# Fitting two helices to a greasy, charged surface

The site poses a problem of mixed chemistry: exposed hydrophobic side chains lie among arginines and carboxylates on a largely helical surface. A binder has to cover the greasy parts without stripping water from charges that it cannot partner. The target is the ATPase inhibitor subunit zeta from Rhizobium, and the binder is a 90-residue miniprotein. All structures and outcomes here are computed, and none has been tested by experiment.

Target sequence: MNALKMRAEASELSYAREREFQFRVDTQSKMQLALWAAEKLGHVDPNAYADELVTEDIIKRGGAIERLNRDFAEAGISVEGDEILSRLSAVLRQVSADMAA

Starting binder: MSEERERNRRFGGRIIEAFVKAAEKLSPEIAKQIRKLARKFSAGDSSADILEEFRKAMADNTTGNDEINYLLDSLEGFLSELAEEERASQ

This is the structural model for those sequences.
Amino acid sequence: MNALKMRAEASELSYAREREFQFRVDTQSKMQLALWAAEKLGHVDPNAYADELVTEDIIKRGGAIERLNRDFAEAGISVEGDEILSRLSAVLRQVSADMAA
Amino acid sequence: MSEERERNRRFGGRIIEAFVKAAEKLSPEIAKQIRKLARKFSAGDSSADILEEFRKAMADNTTGNDEINYLLDSLEGFLSELAEEERASQ
């Protein structure tokens, strides 16, 4: 029996299970984070900004956060190093709870 | 049809449209195929049927382009989530 093959198969099953639930939670969380960011940026259409952020995240892993950091830097908005992650964590908890209800 | 099912369906449609827009930036050919799926989703086709059609249509679209492969893997995962949720709500 190939131990590496067993480990790879177990990892794929765990990944598939997390992906089935995690993608929707992650995407909704990033959309809500985008609404917050659009308000700080003064964006006239927050929902359009949220769609753009999700689109960037679909193109590249981490694309939504990269776009958000870039937009804050260009606007001269200073964000503490853990503020975005802390807010995403809080939003993720809320979205997960809403979906479980 | 429940209000929750309608809200989930509306969310699903919005996300599939984001996949179309992302694909338009990478490959017009892939985007055209995803748009066909988006139209079927809007028309009310089950997510399981759309997932099956996606898999059939994308069987020969494996590429060396990591961005396209990532997009297609993500879309398959999302359609799988939708199909499972629809099945579980029966």
């Amino acid at each position: 029996m190939n131990a590496l093959k067993m480990r790879a198969e177990a990892s794929e099953l765990s990944y598939a299970r997390e992906r089935e639930f995690q993608f929707r939670v992650d995407t909704q969380s990033k959309m809500q984070l985008a609404l917050w960011a659009a308000e700080k940026l003064g964006h006239v259409d927050p929902n359009a900004y949220a769609d753009e952020l999700v689109t960037e995240d679909i193109i590249k892993r981490g694309g939504a956060i990269e776009r958000l950091n870039r937009d804050f830097a260009e606007a001269g908005i200073s964000v503490e190093g853990d503020e975005i992650l802390s807010r995403l964590s809080a939003v993720l908890r809320q979205v997960s709870a809403d979906m479980a209800a | 049809m429940s209000e929750e099912r309608e809200r989930n369906r509306r969310f699903g449609g919005r996300i599939i449209e984001a996949f179309v827009k992302a694909a338009e930036k990478l490959s017009p050919e892939i985007a055209k195929q995803i748009r066909k799926l988006a139209r079927k989703f809007s028309a009310g086709d089950s997510s399981a049927d759309i997932l099956e059609e996606f898999r059939k249509a994308m069987a020969d679209n494996t590429t060396g382009n990591d961005e396209i492969n990532y997009l297609l893997d993500s879309l398959e995962g999302f359609l799988s989530e939708l199909a499972e949720e629809e099945r579980a709500s029966q």

Binder helix 1 runs past target Arg24, Thr27, Met31, Asp51 and Ile58, while helix 4 reaches from target Ile58 to Phe23 and Arg24. Each mutant is compared with the parent, the best design so far.

## The patch around target Phe23 and Arg24

L26M+E81M is predicted to be strongly unfavorable for binding. Binder Glu81 lies against target Arg19, Glu20, Phe21 and Phe23 and hydrogen-bonds to the backbone of Phe23 and Arg24. Methionine still touches those last two but loses the hydrogen bonds, and the binder shifts. Position 26 has no steady contact either way, so the lost carboxylate is the likelier cause.

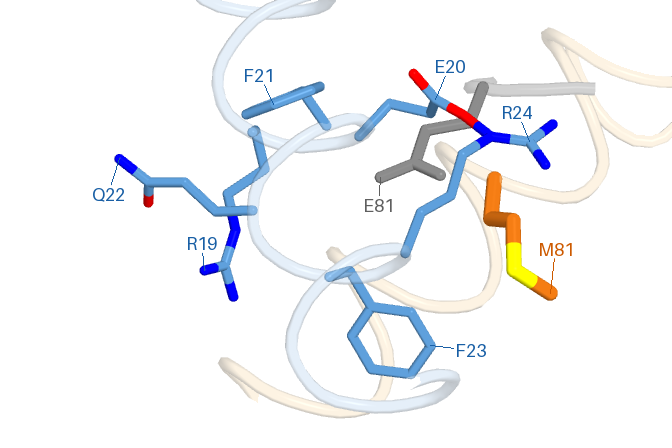
E81M beside target Arg19 through Arg24, with the old side chain gray, the new one orange and the target's residues blue. The close-ups each come from a single predicted structure, whose polar contacts are dashed; the discussion ignores those that don't recur across predictions.

With F78V+E85F, predicted affinity falls sharply. Valine keeps binder Phe78's contact with target Phe23, though binder Phe19 loses its own. Phenylalanine at 85 only grazes target Arg24, where Glu85 makes a salt bridge. Thinner hydrophobic cover and the missing ion pair could both contribute.

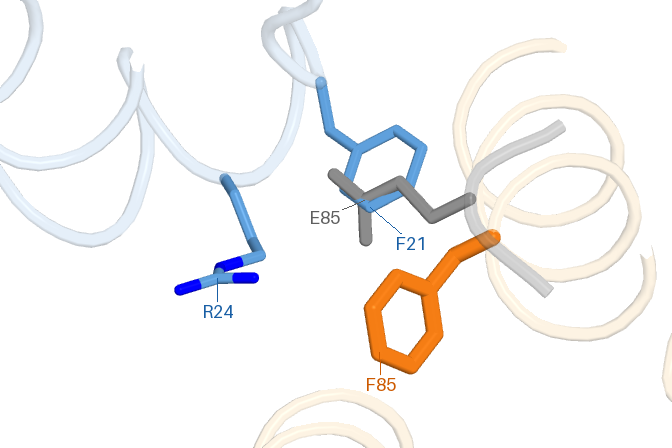
E85F near target Phe21 and Arg24.

With F11Y+E81Q installed, the design is expected to prove a far inferior binder. Binder Phe11 rests on target Arg24, Thr27 and Gln28, whereas tyrosine leaves them and merely brushes Asp51, perhaps because its hydroxyl fits poorly. Gln81 stays near target Glu20, Phe23 and Arg24 but lacks glutamate's backbone hydrogen bonds.

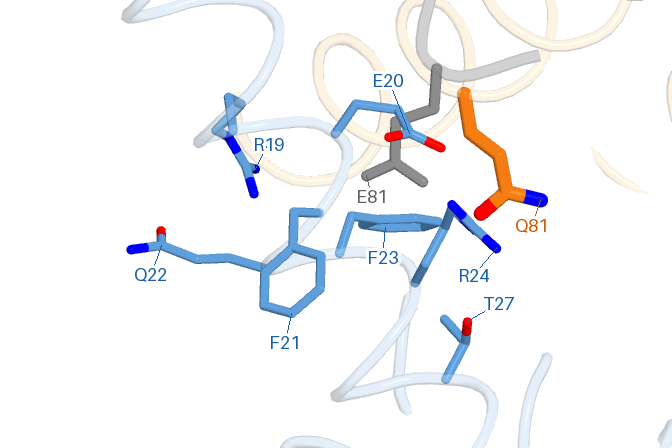
E81Q beside target Arg19 through Arg24 and Thr27.

## Helix 1 and its neighbors in helix 4

I15P+A22P, when placed in the parent, shifts predicted binding very unfavorably. Binder Ile15 normally meets target Thr27 and Met31, and Ala22 meets Ile58 and Ile59, but the mutant cannot be docked reliably. Proline has no backbone NH to donate, so two of them probably disrupt helix 1.

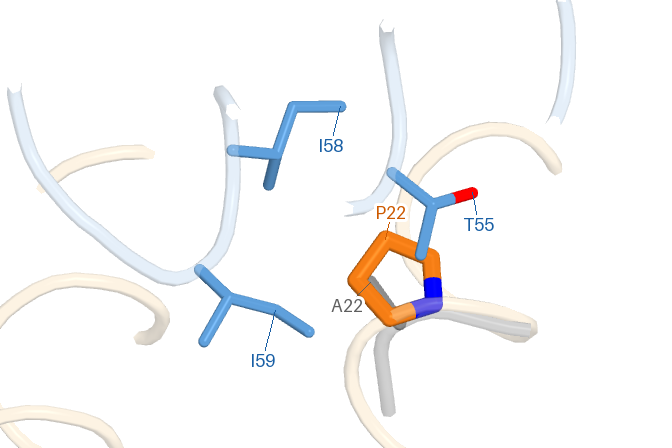
A22P near target Thr55, Ile58 and Ile59.

The F11S+E67I+F78H variant is predicted to leave the binder much less able to bind. No trustworthy complex emerges, so only the old contacts offer clues. Binder Glu67 scarcely reaches target Ile59, making the more plausible losses the Phe11 ring by target Arg24 and the Phe78 ring on target Phe23.

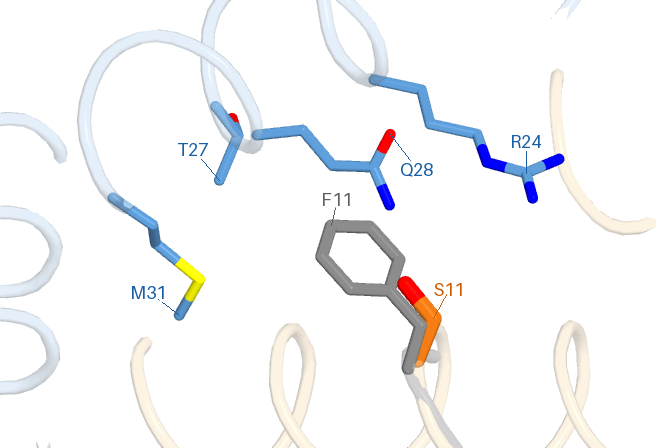
F11S, laid onto the parent's pose, near target Arg24, Thr27, Gln28 and Met31.

N8Q+R14S+E85Q is computed to be highly unfavorable, again leaving the binder's placement uncertain. In the parent, Asn8 hydrogen-bonds to target Arg24, Glu85 pairs with that same arginine, and Arg14 lies along target Met31 while pairing with Asp51. The edits remove the binder's charge from both salt bridges, which may explain the result.

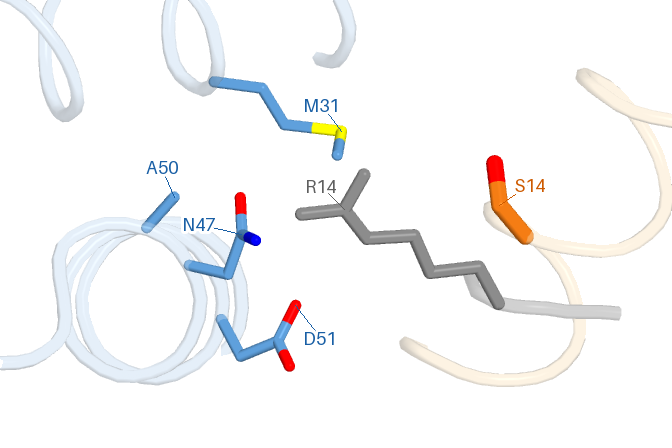
R14S near target Met31, Asn47, Ala50 and Asp51.

## Target Asp51 to Ile58, and the Arg19 to Arg24 stretch

With I15L+A18I+E81D, modelled affinity falls. Binder Ala18 hardly reaches the target, while isoleucine meets Asp51, Val54, Thr55 and Ile58. Asp81 trades glutamate's backbone hydrogen bonds for a salt bridge to target Arg24. Leu15 keeps target Thr27 but loses Met31, so added contacts come with subtracted ones.

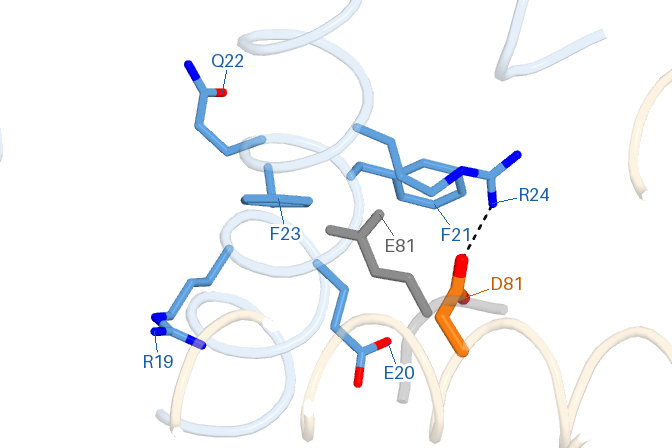
E81D beside target Arg19 through Arg24.

With A18I+G77L+E81D installed, the design is predicted to prove a superior binder, and it becomes the parent. Ile18 again reaches target Asp51, Val54 and Thr55, and Asp81 again pairs with Arg24. Leu77 lies against target Arg19 where glycine makes no steady contact, and binder Ser74 and Ser80 now touch target Phe23 and Glu20, respectively. Leucine favors a helix more than glycine does, and it suits an arginine's aliphatic stem. Since the previous mutant shares the other two edits, the difference points to keeping Ile15, adding Leu77, or both.

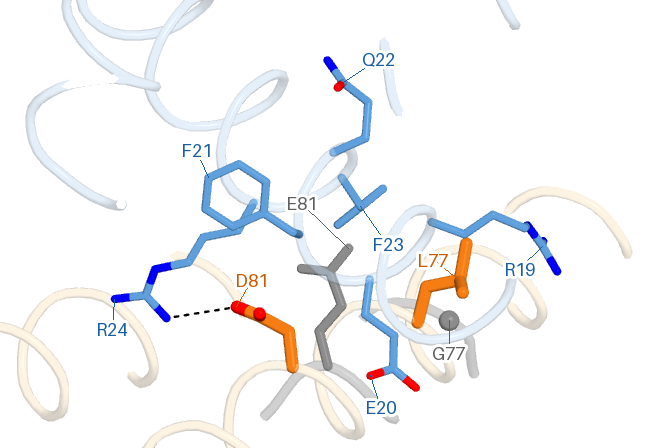
E81D and G77L beside target Arg19 through Arg24.

K21R, when placed in this parent, shifts predicted binding unfavorably. Lysine and arginine alike only skim target Asp51 and Thr55. Binder Asn8 loses its distant hydrogen bond to target Arg24, but the local contacts do not explain the decline.

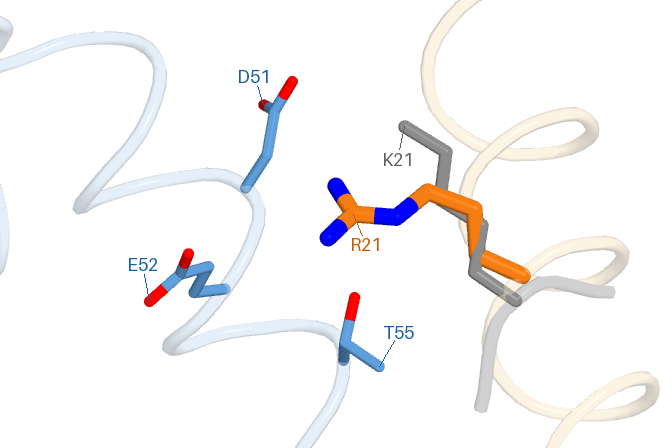
K21R near target Asp51, Glu52 and Thr55.

The F19H+D81F variant is expected to leave the binder far less able to bind. Binder Phe19 spans target Phe23 and Ile58, while the more polar histidine holds only Ile58. Phe81 still touches target Glu20 and Arg24 but cannot form a salt bridge. The mutant thus seems to put polarity against grease and grease against charge.

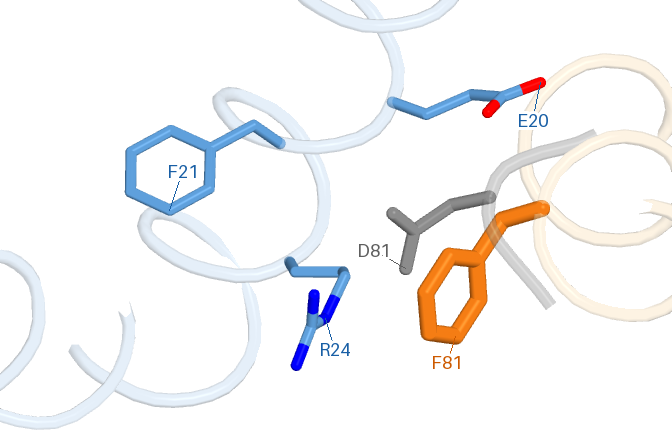
D81F near target Glu20, Phe21 and Arg24.

## Around target Ile58, Ile59 and Glu20

A22T+Y70D+S80M is predicted to be very unfavorable, and yields no dependable complex. In the parent, Tyr70 covers target Ile58, Lys60 and Arg61, a surface that a short aspartate probably cannot span. Threonine may also crowd target Ile58 and Ile59, while methionine replaces the small serine beside target Glu20. Their shares cannot be separated.

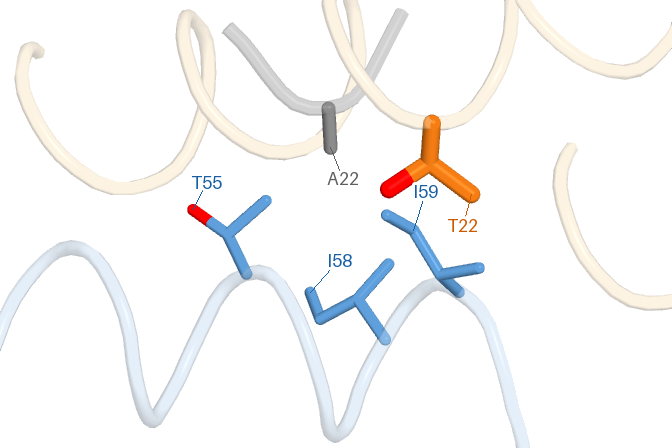
A22T near target Thr55, Ile58 and Ile59.

With A22G+E84N, predicted affinity rises, and this mutant becomes the parent. Binder Glu84 has no steady partner, but asparagine touches target Arg17 and hydrogen-bonds to Glu20, to which binder Ser80 now also bonds. Replacing an acid with an amide plausibly suits this carboxylate, especially with binder Asp81 now close to it. Gly22 has less contact with target Ile58 and Ile59 than alanine does, so it may help or simply be carried along.

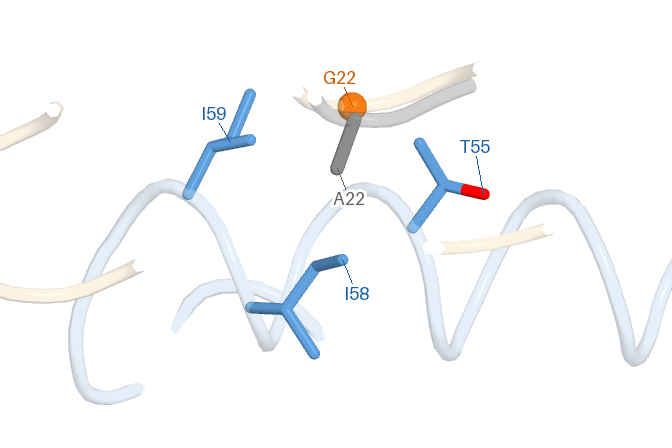
A22G near target Thr55, Ile58 and Ile59.

With I18Q+D81T installed, the design is computed to be a markedly inferior binder. Gln18 keeps target Asp51 and Val54 and hydrogen-bonds to Thr55. Thr81 hydrogen-bonds to the backbone of target Glu20 but gives up the Arg24 salt bridge. The new bonds apparently fail to repay the loss of that ion pair, isoleucine's hydrophobic surface, or both.

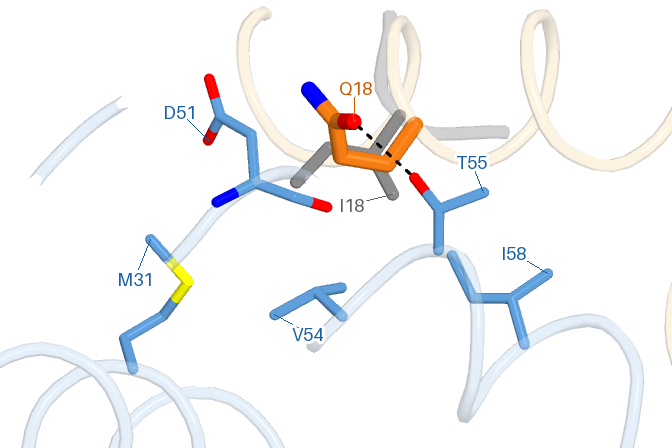
I18Q among target Met31, Asp51, Val54, Thr55 and Ile58.

## The ends of helix 4

E67A+N84R+E85I, when placed in the parent, leaves predicted binding about where it was, and is not carried forward. The binder shifts: Arg84 leaves target Arg17 and Glu20 for Glu12, Leu13 and Ala16, while Ile85 leaves Arg24 for Ala16, Arg17 and Glu20. Position 67 stays marginal to target Ile59. Gains seem to offset losses, which include binder Ile15's contact with target Met31.

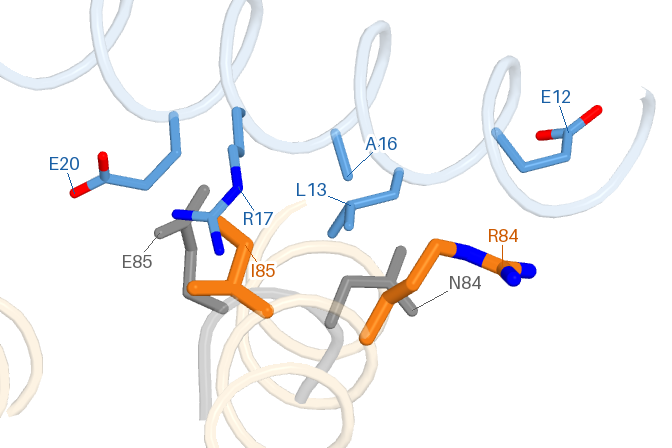
E85I and N84R near target Glu12, Leu13, Ala16, Arg17 and Glu20, with the old binder laid onto the new pose.

The E85H variant is predicted to leave the binder better able to bind, and it becomes the parent. By this stage Glu85 touches target Arg24 without a salt bridge. Histidine keeps that contact, and binder Asn8 regains its hydrogen bond to Arg24. With Asp81 supplying the countercharge, a compact polar ring may suit this spot better than another acid.

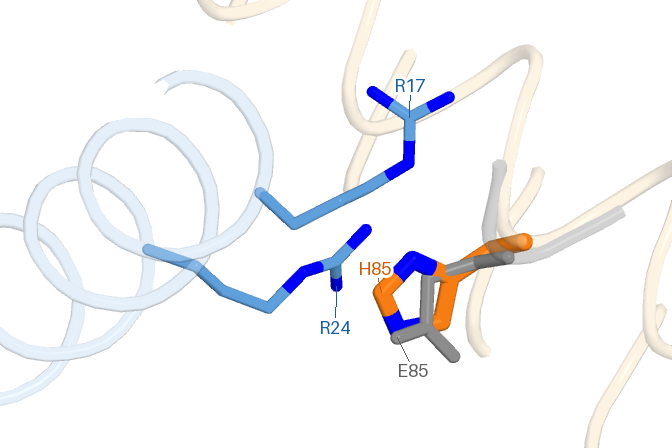
E85H near target Arg17 and Arg24.

L71I+H85E is predicted to be unfavorable for binding. Binder Leu71 only brushes target Ile58 and Ile59, and isoleucine brushes just Ile58. The restored Glu85 has no steady contact, and binder Asp81 loses touch with target Glu20. This agrees with the preceding preference for histidine, although L71I may contribute.

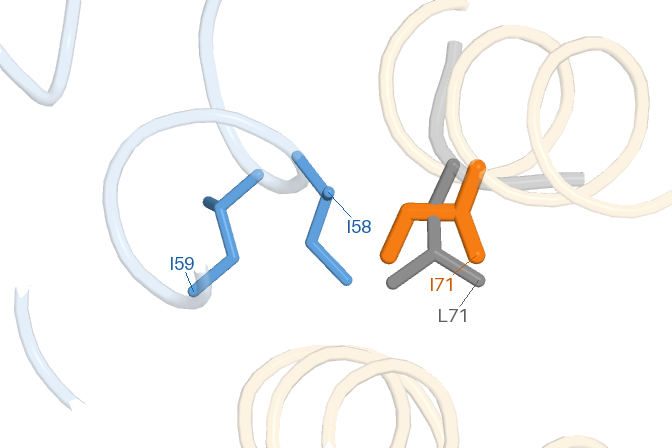
L71I near target Ile58 and Ile59.

## The assembled interface

The best design overall carries A18I+A22G+G77L+E81D+E84N+E85H. Its interface is modelled with confidence, and its predicted binding is far better than that of the starting design.

Final binder: MSEERERNRRFGGRIIEIFVKGAEKLSPEIAKQIRKLARKFSAGDSSADILEEFRKAMADNTTGNDEINYLLDSLELFLSDLANHERASQ

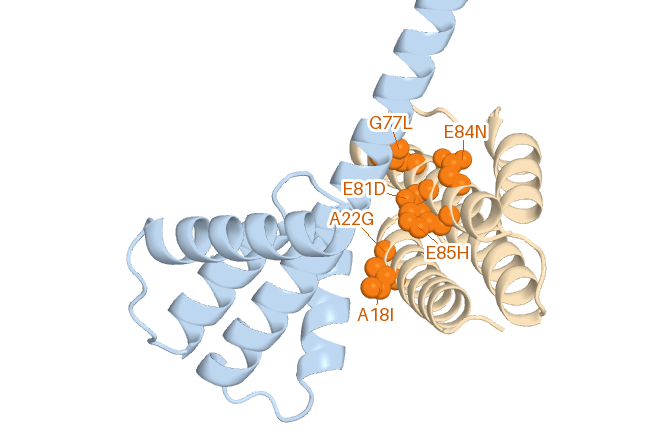
The final complex, with the target pale blue, the binder pale orange and the side chains that differ from the start as orange spheres.

The predictions favor hydrophobic cover across the site: binder Phe19, Leu77 and Phe78 around target Phe23, Ile15 on target Thr27 and Met31, Ile18 on target Val54 and Thr55, and Tyr70 over target Ile58 through Arg61. For target Arg24, they favor a carboxylate at binder position 81, supported by Asn8, Phe11 and His85. Binder Arg14 and Lys25 partner target Asp51 and Glu56, while the neutral donors Ser80 and Asn84 suit target Glu20.

They disfavor prolines in helix 1, uncharged residues at binder position 81, arginine at 21, and smaller or more polar replacements for the interface's aromatic rings. Position 22 fares well only in designs with alanine or glycine. Only K21R and E85H are tested alone, so the other preferences remain inferences from combined edits and modelled contacts.